Minibinder designs against a ZPR1 zinc finger protein

The target was a ZPR1 zinc finger domain-containing protein from a Desulfurococcaceae archaeon.

Target sequence: MENSNREKLVELWEVVSKCPMCGGRLLTRDYRYNAPLVGDLIISVSKCEDCGYRHTDVFTMGSGEPRKVVYRVEVQGDDRALIVKSSTCRIEIPELGVTIEPGSYSQGYITTIEGIILDVKSIAQSICRDEKAPGDKCIEVLSLLEKAHNNEIPYTIVLYDYLGVCNIISDKKKPIYEKL

Starting binder: MKREYTSALRPGEIVTFEGGERAKVTADNQQAEEVTDDEREFRQEFQDALGDDAPPFDFRSLYRAYQ

Modelled complex:
């Protein structure tokens, strides 16, 4: 099966606004993109003509209603599920005690659950190299992250999708959607 | 061998651990990884379509899902 990404990408509109970095002219261009498994997306790319600031965001084409997206990782392979995360979504992984929040100028992206776990593990390792880090807590957190990466413990991804534009997609099972 | 970053998280995000330890994601937190020629070719299709507007996708993960 052959699919061309060029055929699925359509420019929708273009908007000029104020750059959050310098106050200059920010050009935002939105594209519609249909991806297998994921469905229709809006990809929003912003570039400031004055200072060079760039920002990229991604949205699902859903209802737009706020919701919580809950996905359980229980067996090997569940962590291949894709997360479509706009710049506005928050992620929690309760079993690991982890929260991932958007900061200033946060961007949207698409990745796997495994990718999230690997990045969190790397960040935890960096924190735990600090001599002021709590030694017992570091051992516990790093052990949990290693087990999660190896699918040795189950865990839960919770997306707080305040604008109704994020999702978790798997060909094997569906997340649970809850009202915020 | 060609190395490319495959990080999921992007700079500007804040990771908080139980107990209150926090880290802001920076470029220094990202890991370089070897990518296959097929993954690089898949990435190139997006870059050819969008040029400088190509979004920051995790192409390894997208490649696997796309197959």
């Amino acid at each position: 099966m052959e699919n061309s990404n060029r055929e699925k990408l359509v420019e929708l509109w273009e908007v000029v606004s104020k750059c959050p970095m310098c106050g200059g002219r920010l050009l935002t261009r939105d594209y519609r993109y249909n991806a297998p498994l994921v469905g229709d997306l809006i990809i929003s790319v912003s570039k400031c003509e004055d200072c060079g600031y760039r920002h990229t965001d991604v949205f699902t084409m859903g209802s737009g209603e706020p919701r919580k997206v809950v996905y359980r990782v229980e067996v090997q392979g569940d962590d291949r599920a894709l997360i479509v995360k706009s710049s506005t979504c928050r992620i929690e992984i309760p079993e690991l005690g982890v929260t991932i929040e958007p900061g200033s100028y946060s961007q949207g992206y698409i990745t796997t659950i495994e990718g999230i776990i690997l990045d969190v593990k790397s960040i935890a390792q960096s924190i735990c190299r600090d001599e002021k880090a709590p030694g017992d807590k570091c051992i516990e957190v790093l052990s949990l992250l290693e087990k999660a990466h190896n699918n040795e413990i189950p865990y839960t991804i919770v997306l707080y999708d305040y604008l109704g534009v994020c999702n978790i997609i798997s060909d094997k099972k569906k997340p649970i959607y809850e009202k915020l | 061998m060609k190395r490319e970053y495959t990080s999921a998280l992007r700079p500007g995000e804040i990771v908080t651990f139980e107990g209150g330890e926090r880290a802001k994601v920076t470029a220094d937190n990202q890991q370089a990884e070897e990518v296959t020629d097929d993954e690089r070719e898949f990435r190139q299709e997006f870059q050819d379509a969008l040029g400088d507007d190509a979004p920051p996708f995790d192409f390894r993960s997208l490649y696997r899902a796309y197959q």

Every structure and every effect on binding reported here came from computation, not from experiment.

Design 1. With L9F and F46L, predicted binding got worse than that of the starting binder, the first reference. Binder L9 had nestled against target I100, I116 and D119, and binder F46 against target Y33. The variant could not be placed reliably, and either crowding at position 9 or the lost ring at 46 may have been responsible.

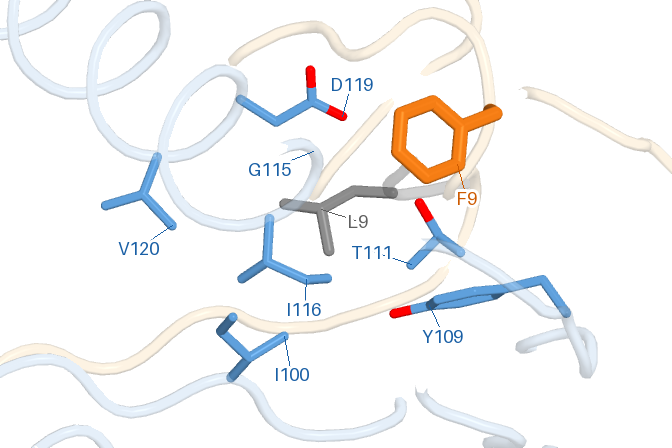
L9F overlaid on the earlier pose near target I100, I116 and D119, with the old side chain gray, the new one orange and target residues blue. In every panel, a dashed line is a polar contact in that particular model; some don't hold up in repeat predictions, and the text doesn't count them.

Design 2. The predicted verdict on E18Y, P56S and S61H was steady binding. Binder Y18 kept the backbone hydrogen bond to target G97 and added contact with target L96 and V141. Binder H61 lost serine's hydrogen bond to target T112, while position 56 stayed peripheral. Gains and losses may have cancelled, and the edits were dropped.

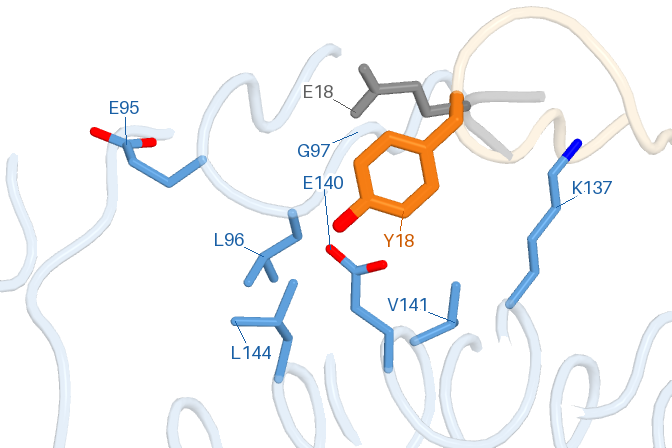
E18Y beside target L96, G97 and V141.

Design 3. Given D53E, the binder was expected to roughly equal the reference. The aspartate had touched target V45 and formed a salt bridge with target R54, whereas the longer glutamate lay against target K47. Either basic neighbor plausibly suited an acid. The reference stayed.

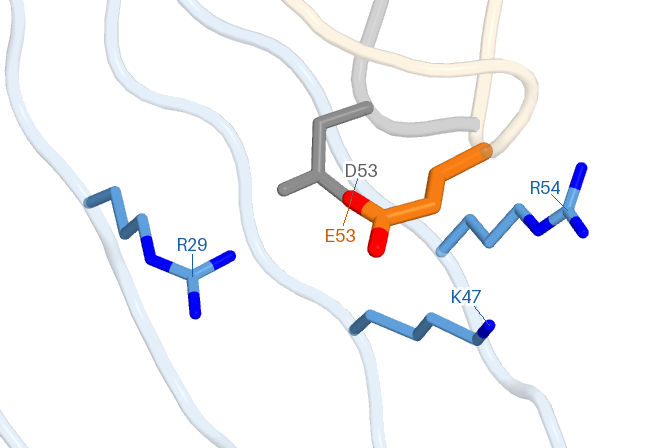
D53E near target K47 and R54, with the old binder overlaid on the new pose.

Design 4. On this prediction, R64A would make binding weaker. Binder R64 had formed a salt bridge with target E114, despite sitting near the like-charged target R80. The alanine variant had no dependable pose and was dropped, suggesting that the bridge outweighed the repulsion.

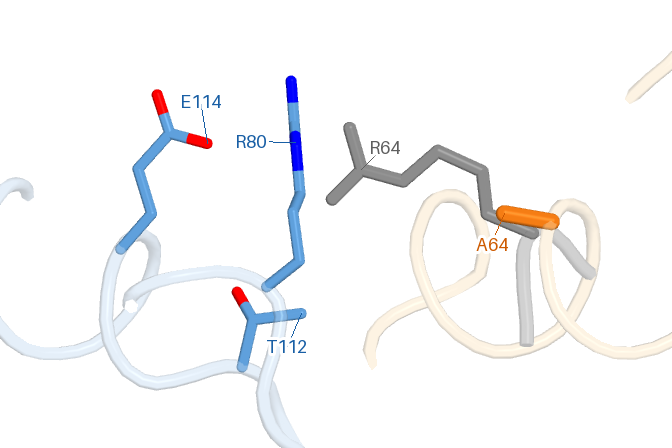
R64A near target R80, T112 and E114.

Design 5. S7D, A49S and L50R were modeled together and appeared to impair binding. Binder S7 had hydrogen-bonded to target D119, L50 had rested on target L9 and Y31, and A49 had only grazed the target. An acid beside D119 or a charge on that hydrophobic patch could have been costly, but no trustworthy pose showed which.

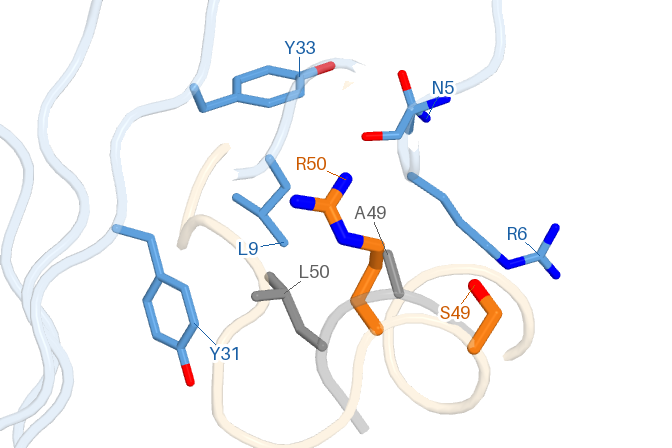
A49S and L50R overlaid on the earlier pose near target R6, L9 and Y31.

Design 6. With E18P, predicted binding stayed about where it was. Proline, which has no amide hydrogen, lost the backbone bond to target G97 but still touched that residue and reached target V141. Binder A65 also met target L37. The added packing may have offset the lost bond, and the edit was not kept.

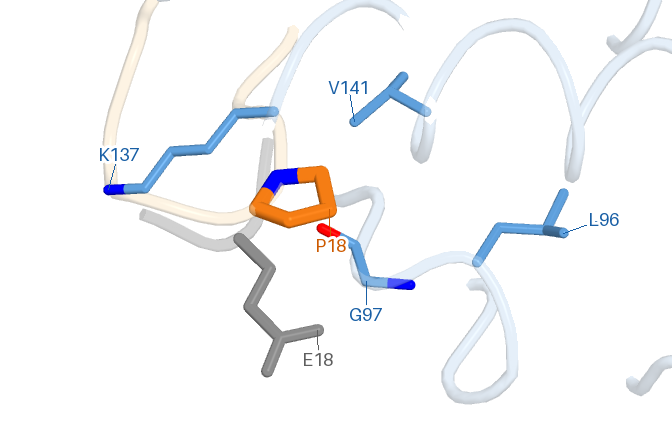
E18P beside target G97 and V141.

Design 7. For D53E with D58N, the predicted verdict was improved binding. Binder E53 preserved the contacts with target V45 and R54. Binder N58 kept the backbone bond to target I110 but no longer hydrogen-bonded to target T111. Nearby, binder P56 gained a backbone bond to I110 and replaced P55 against target I43. Since D53E alone had been neutral, D58N or the pairing probably helped, perhaps by reseating this loop. This became the reference.

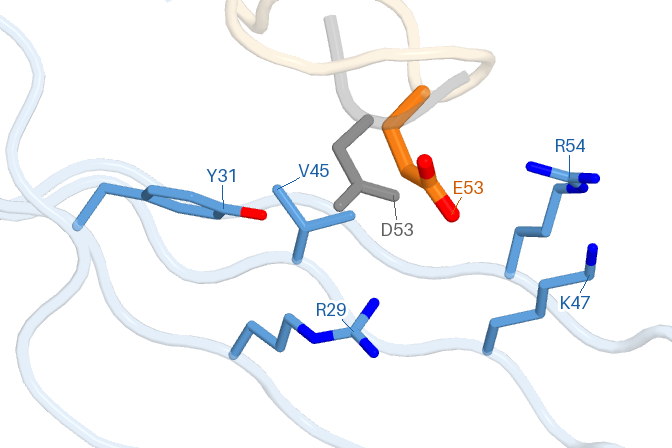
D53E near target V45 and R54.

Design 8. Given S7Q and A23V, the variant was expected to bind about as well as the reference. Position 7 made only glancing contact with target D119 before and after. Binder V23 reached target I123 as well as I127, but the extra hydrophobic contact brought no clear benefit, and neither edit was kept.

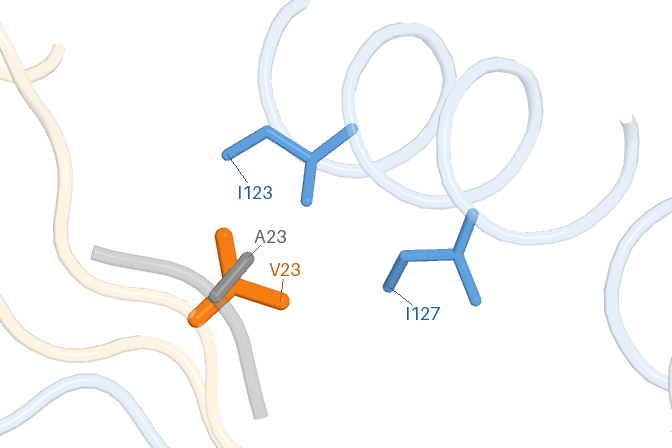
A23V beside target I123 and I127.

Design 9. R10H, D48S and Y66F would, by prediction, weaken binding. Binder residue 10 moved from target Y109 to a hydrogen bond with target Q107, and residue 48 lost a faint contact with target R6. Without its hydroxyl, binder F66 lost the bond to the backbone of target P36 and no longer touched target L37. The cost could not be assigned to one edit.

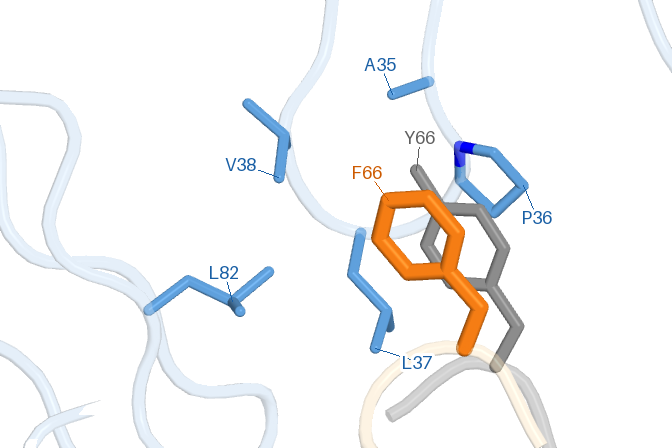
Y66F near target P36 and L37.

Design 10. In the model, A54M, N58Q and Y66F appeared to impair binding, and the pose became uncertain. Binder A54 had only brushed target T56, while N58 had held the loop against target I110 and T111. Y66F recurred from design 9, casting suspicion on the missing hydroxyl without isolating it.

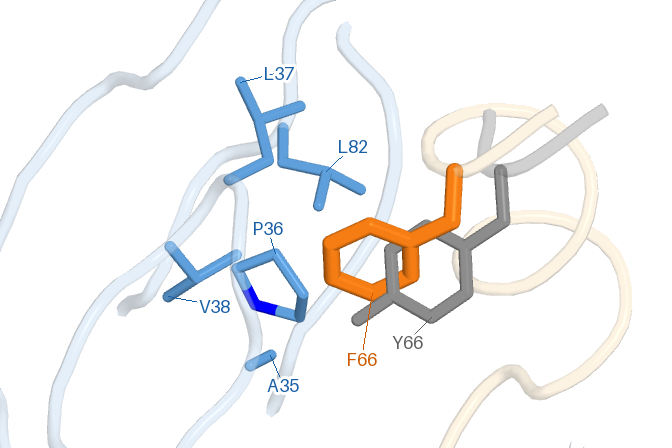
Y66F with target A35, P36 and L37.

Design 11. With F17Y, Q31R and D52E, predicted binding got better. Binder Y17 stayed in the hydrophobic pocket of target V98, V120, I123, A124, I127 and V141, adding hydrogen bonds to the backbone of V120 and A124. Binder R31 traded a hydrogen bond to target S122 for a salt bridge with target D119. Binder E52 reached target V45 and paired with target R54, which aspartate had hardly approached. Any of these could have contributed, and all three edits entered the reference.

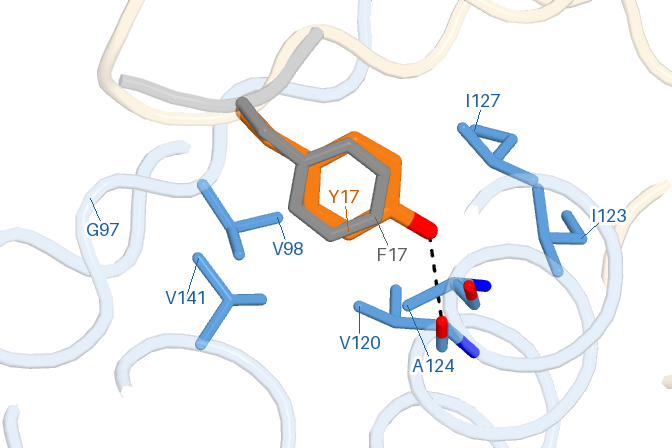
F17Y among target V98, V120, I123, A124 and I127.

Design 12. The predicted verdict on L9F, I14K and E45L was much worse binding, with no reliable pose. Binder L9 had fitted among target I100, Y109, I116 and D119, I14 had paired through its backbone with target E101, and E45 had been marginal. As in design 1, phenylalanine may have been too bulky, though it was never tested alone.

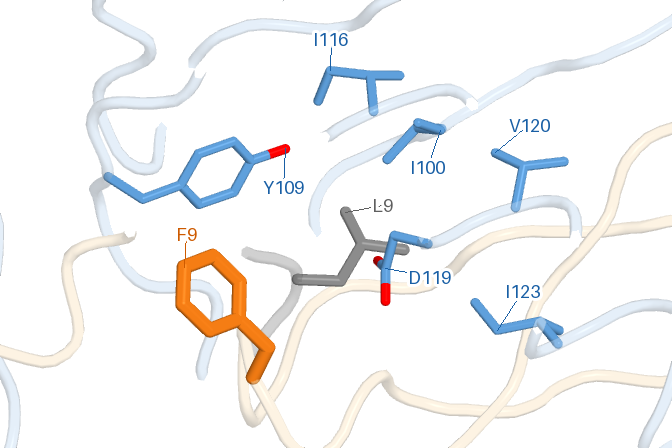
L9F near target I100, Y109, I116 and D119.

Design 13. Given R31S, F46S and E53D, the variant was expected to fall far short of the reference. Serine was too short to replace binder R31 against target L118 and D119, or F46 against target Y33. These seemed likelier causes than E53D, since binder E53 had little target contact in this reference, but the pose was too uncertain to confirm it.

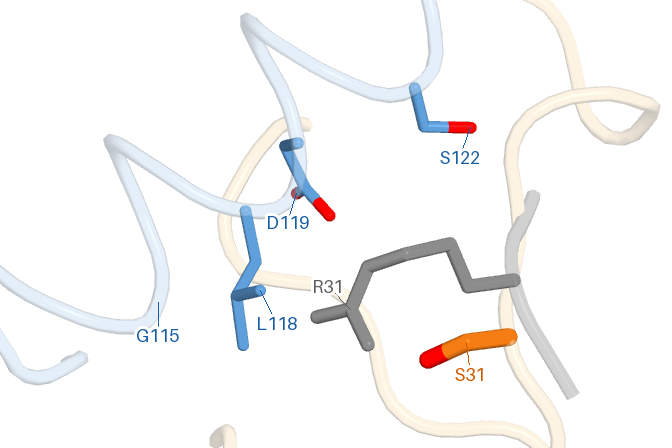
R31S near target L118, D119 and S122.

Design 14. On this prediction, P56I would make binding much stronger. Binder I56 retained proline's contacts with target I43 and T56 and the backbone bond to target I110, and added packing against target V58 and I110. The branched side chain probably filled this hydrophobic patch better than proline or the serine of design 2. Elsewhere, binder R10 gained a hydrogen bond to the backbone of target G108, and binder L50 replaced F46 against target Y33. This became the reference.

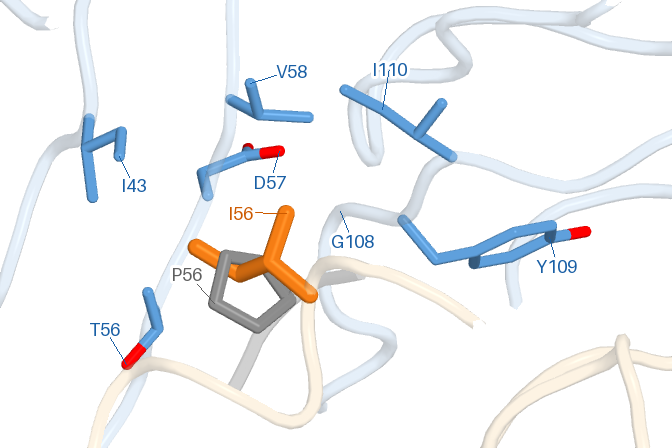
P56I among target I43, T56, V58 and I110.

Design 15. R10K, modeled alone, appeared to impair binding severely. Binder K10 still lay on target Y109 but lost arginine's contact with target Q107 and its bond to the G108 backbone. Binder I56 also slipped off target I110. Since the charge was unchanged, arginine's reach and hydrogen-bonding geometry probably mattered, consistent with design 9.

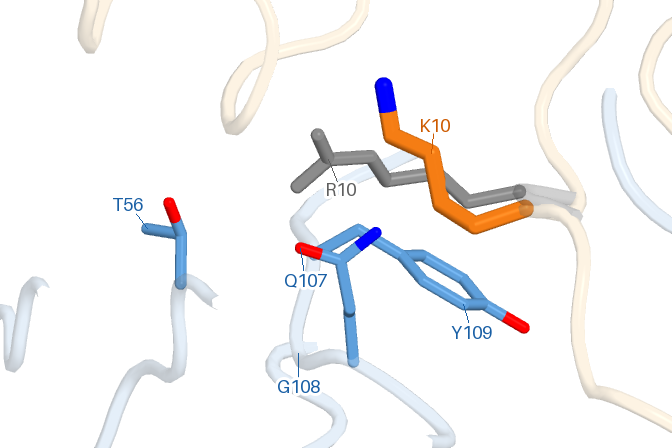
R10K near target Q107, G108 and Y109.

Design 16. With E13V, K24T and A49D, predicted binding got far worse. Binder E13 had formed a salt bridge with target K85 and a hydrogen bond to target Y109, neither possible for valine. Binder K24 had no lasting target contact, and A49 only slight ones. E13V was the natural suspect, although no convincing pose emerged and the other edits were not excluded.

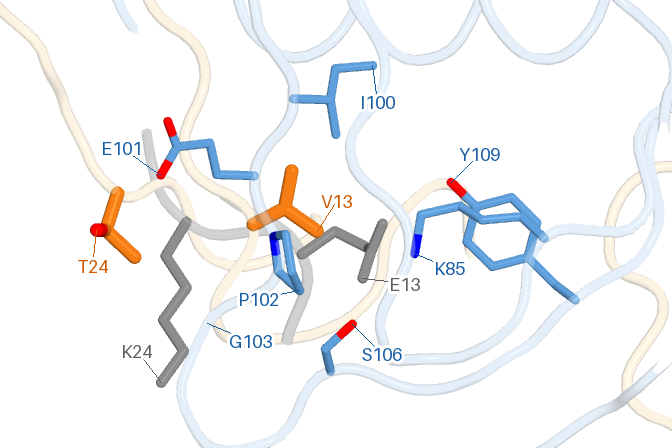
E13V and K24T, with target K85, I100 and Y109.

Design 17. For Y66E, the predicted verdict was greatly worsened binding. Binder Y66 had leaned on target L37, a hydrophobic neighbor poorly suited to a carboxylate. That modest contact did not fully explain so large a drop, and the variant could not be positioned with confidence.

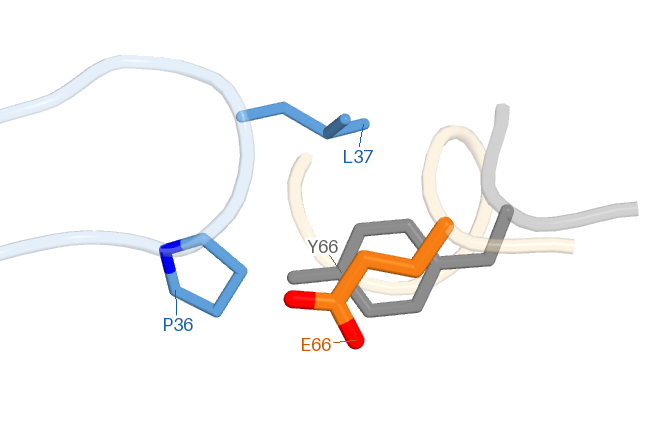
Y66E near target P36 and L37.

The best binder was design 14, carrying F17Y, Q31R, D52E, D53E, P56I and D58N. Its interface was modeled with confidence, and it was predicted to bind far better than the start.

Final binder: MKREYTSALRPGEIVTYEGGERAKVTADNQRAEEVTDDEREFRQEFQDALGEEAPIFNFRSLYRAYQ

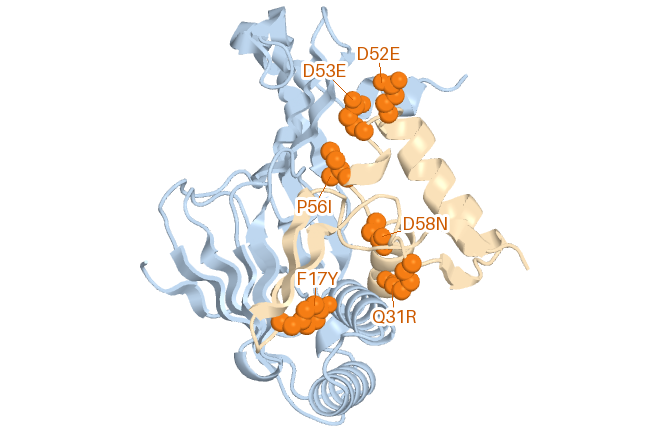
The final complex, with the target pale blue, the binder pale orange and side chains changed from the start as orange spheres.

Overall, the predictions favored a binder strand paired with target residues G97 to G103 and a loop bonded to the backbone of target I110. Single edits gave the clearest preferences: isoleucine at binder 56 for the patch around target I43 and V58, arginine at 10 for target Q107 to Y109, arginine at 64 for target E114, and tyrosine at 66 beside target L37.

Grouped edits more tentatively supported, on the binder, leucine at 9, glutamate at 13 for target K85, tyrosine at 17 in the hydrophobic pocket, arginine at 31 for target D119, acids at 52 and 53 near target R54, hydrophobic residues at 46 and 50, and asparagine at 58. Binder position 18 tolerated varied side chains. The predictions argued against shortening the interface arginines, even to lysine at 10, against placing charges on hydrophobic patches and, less firmly, against enlarging binder L9.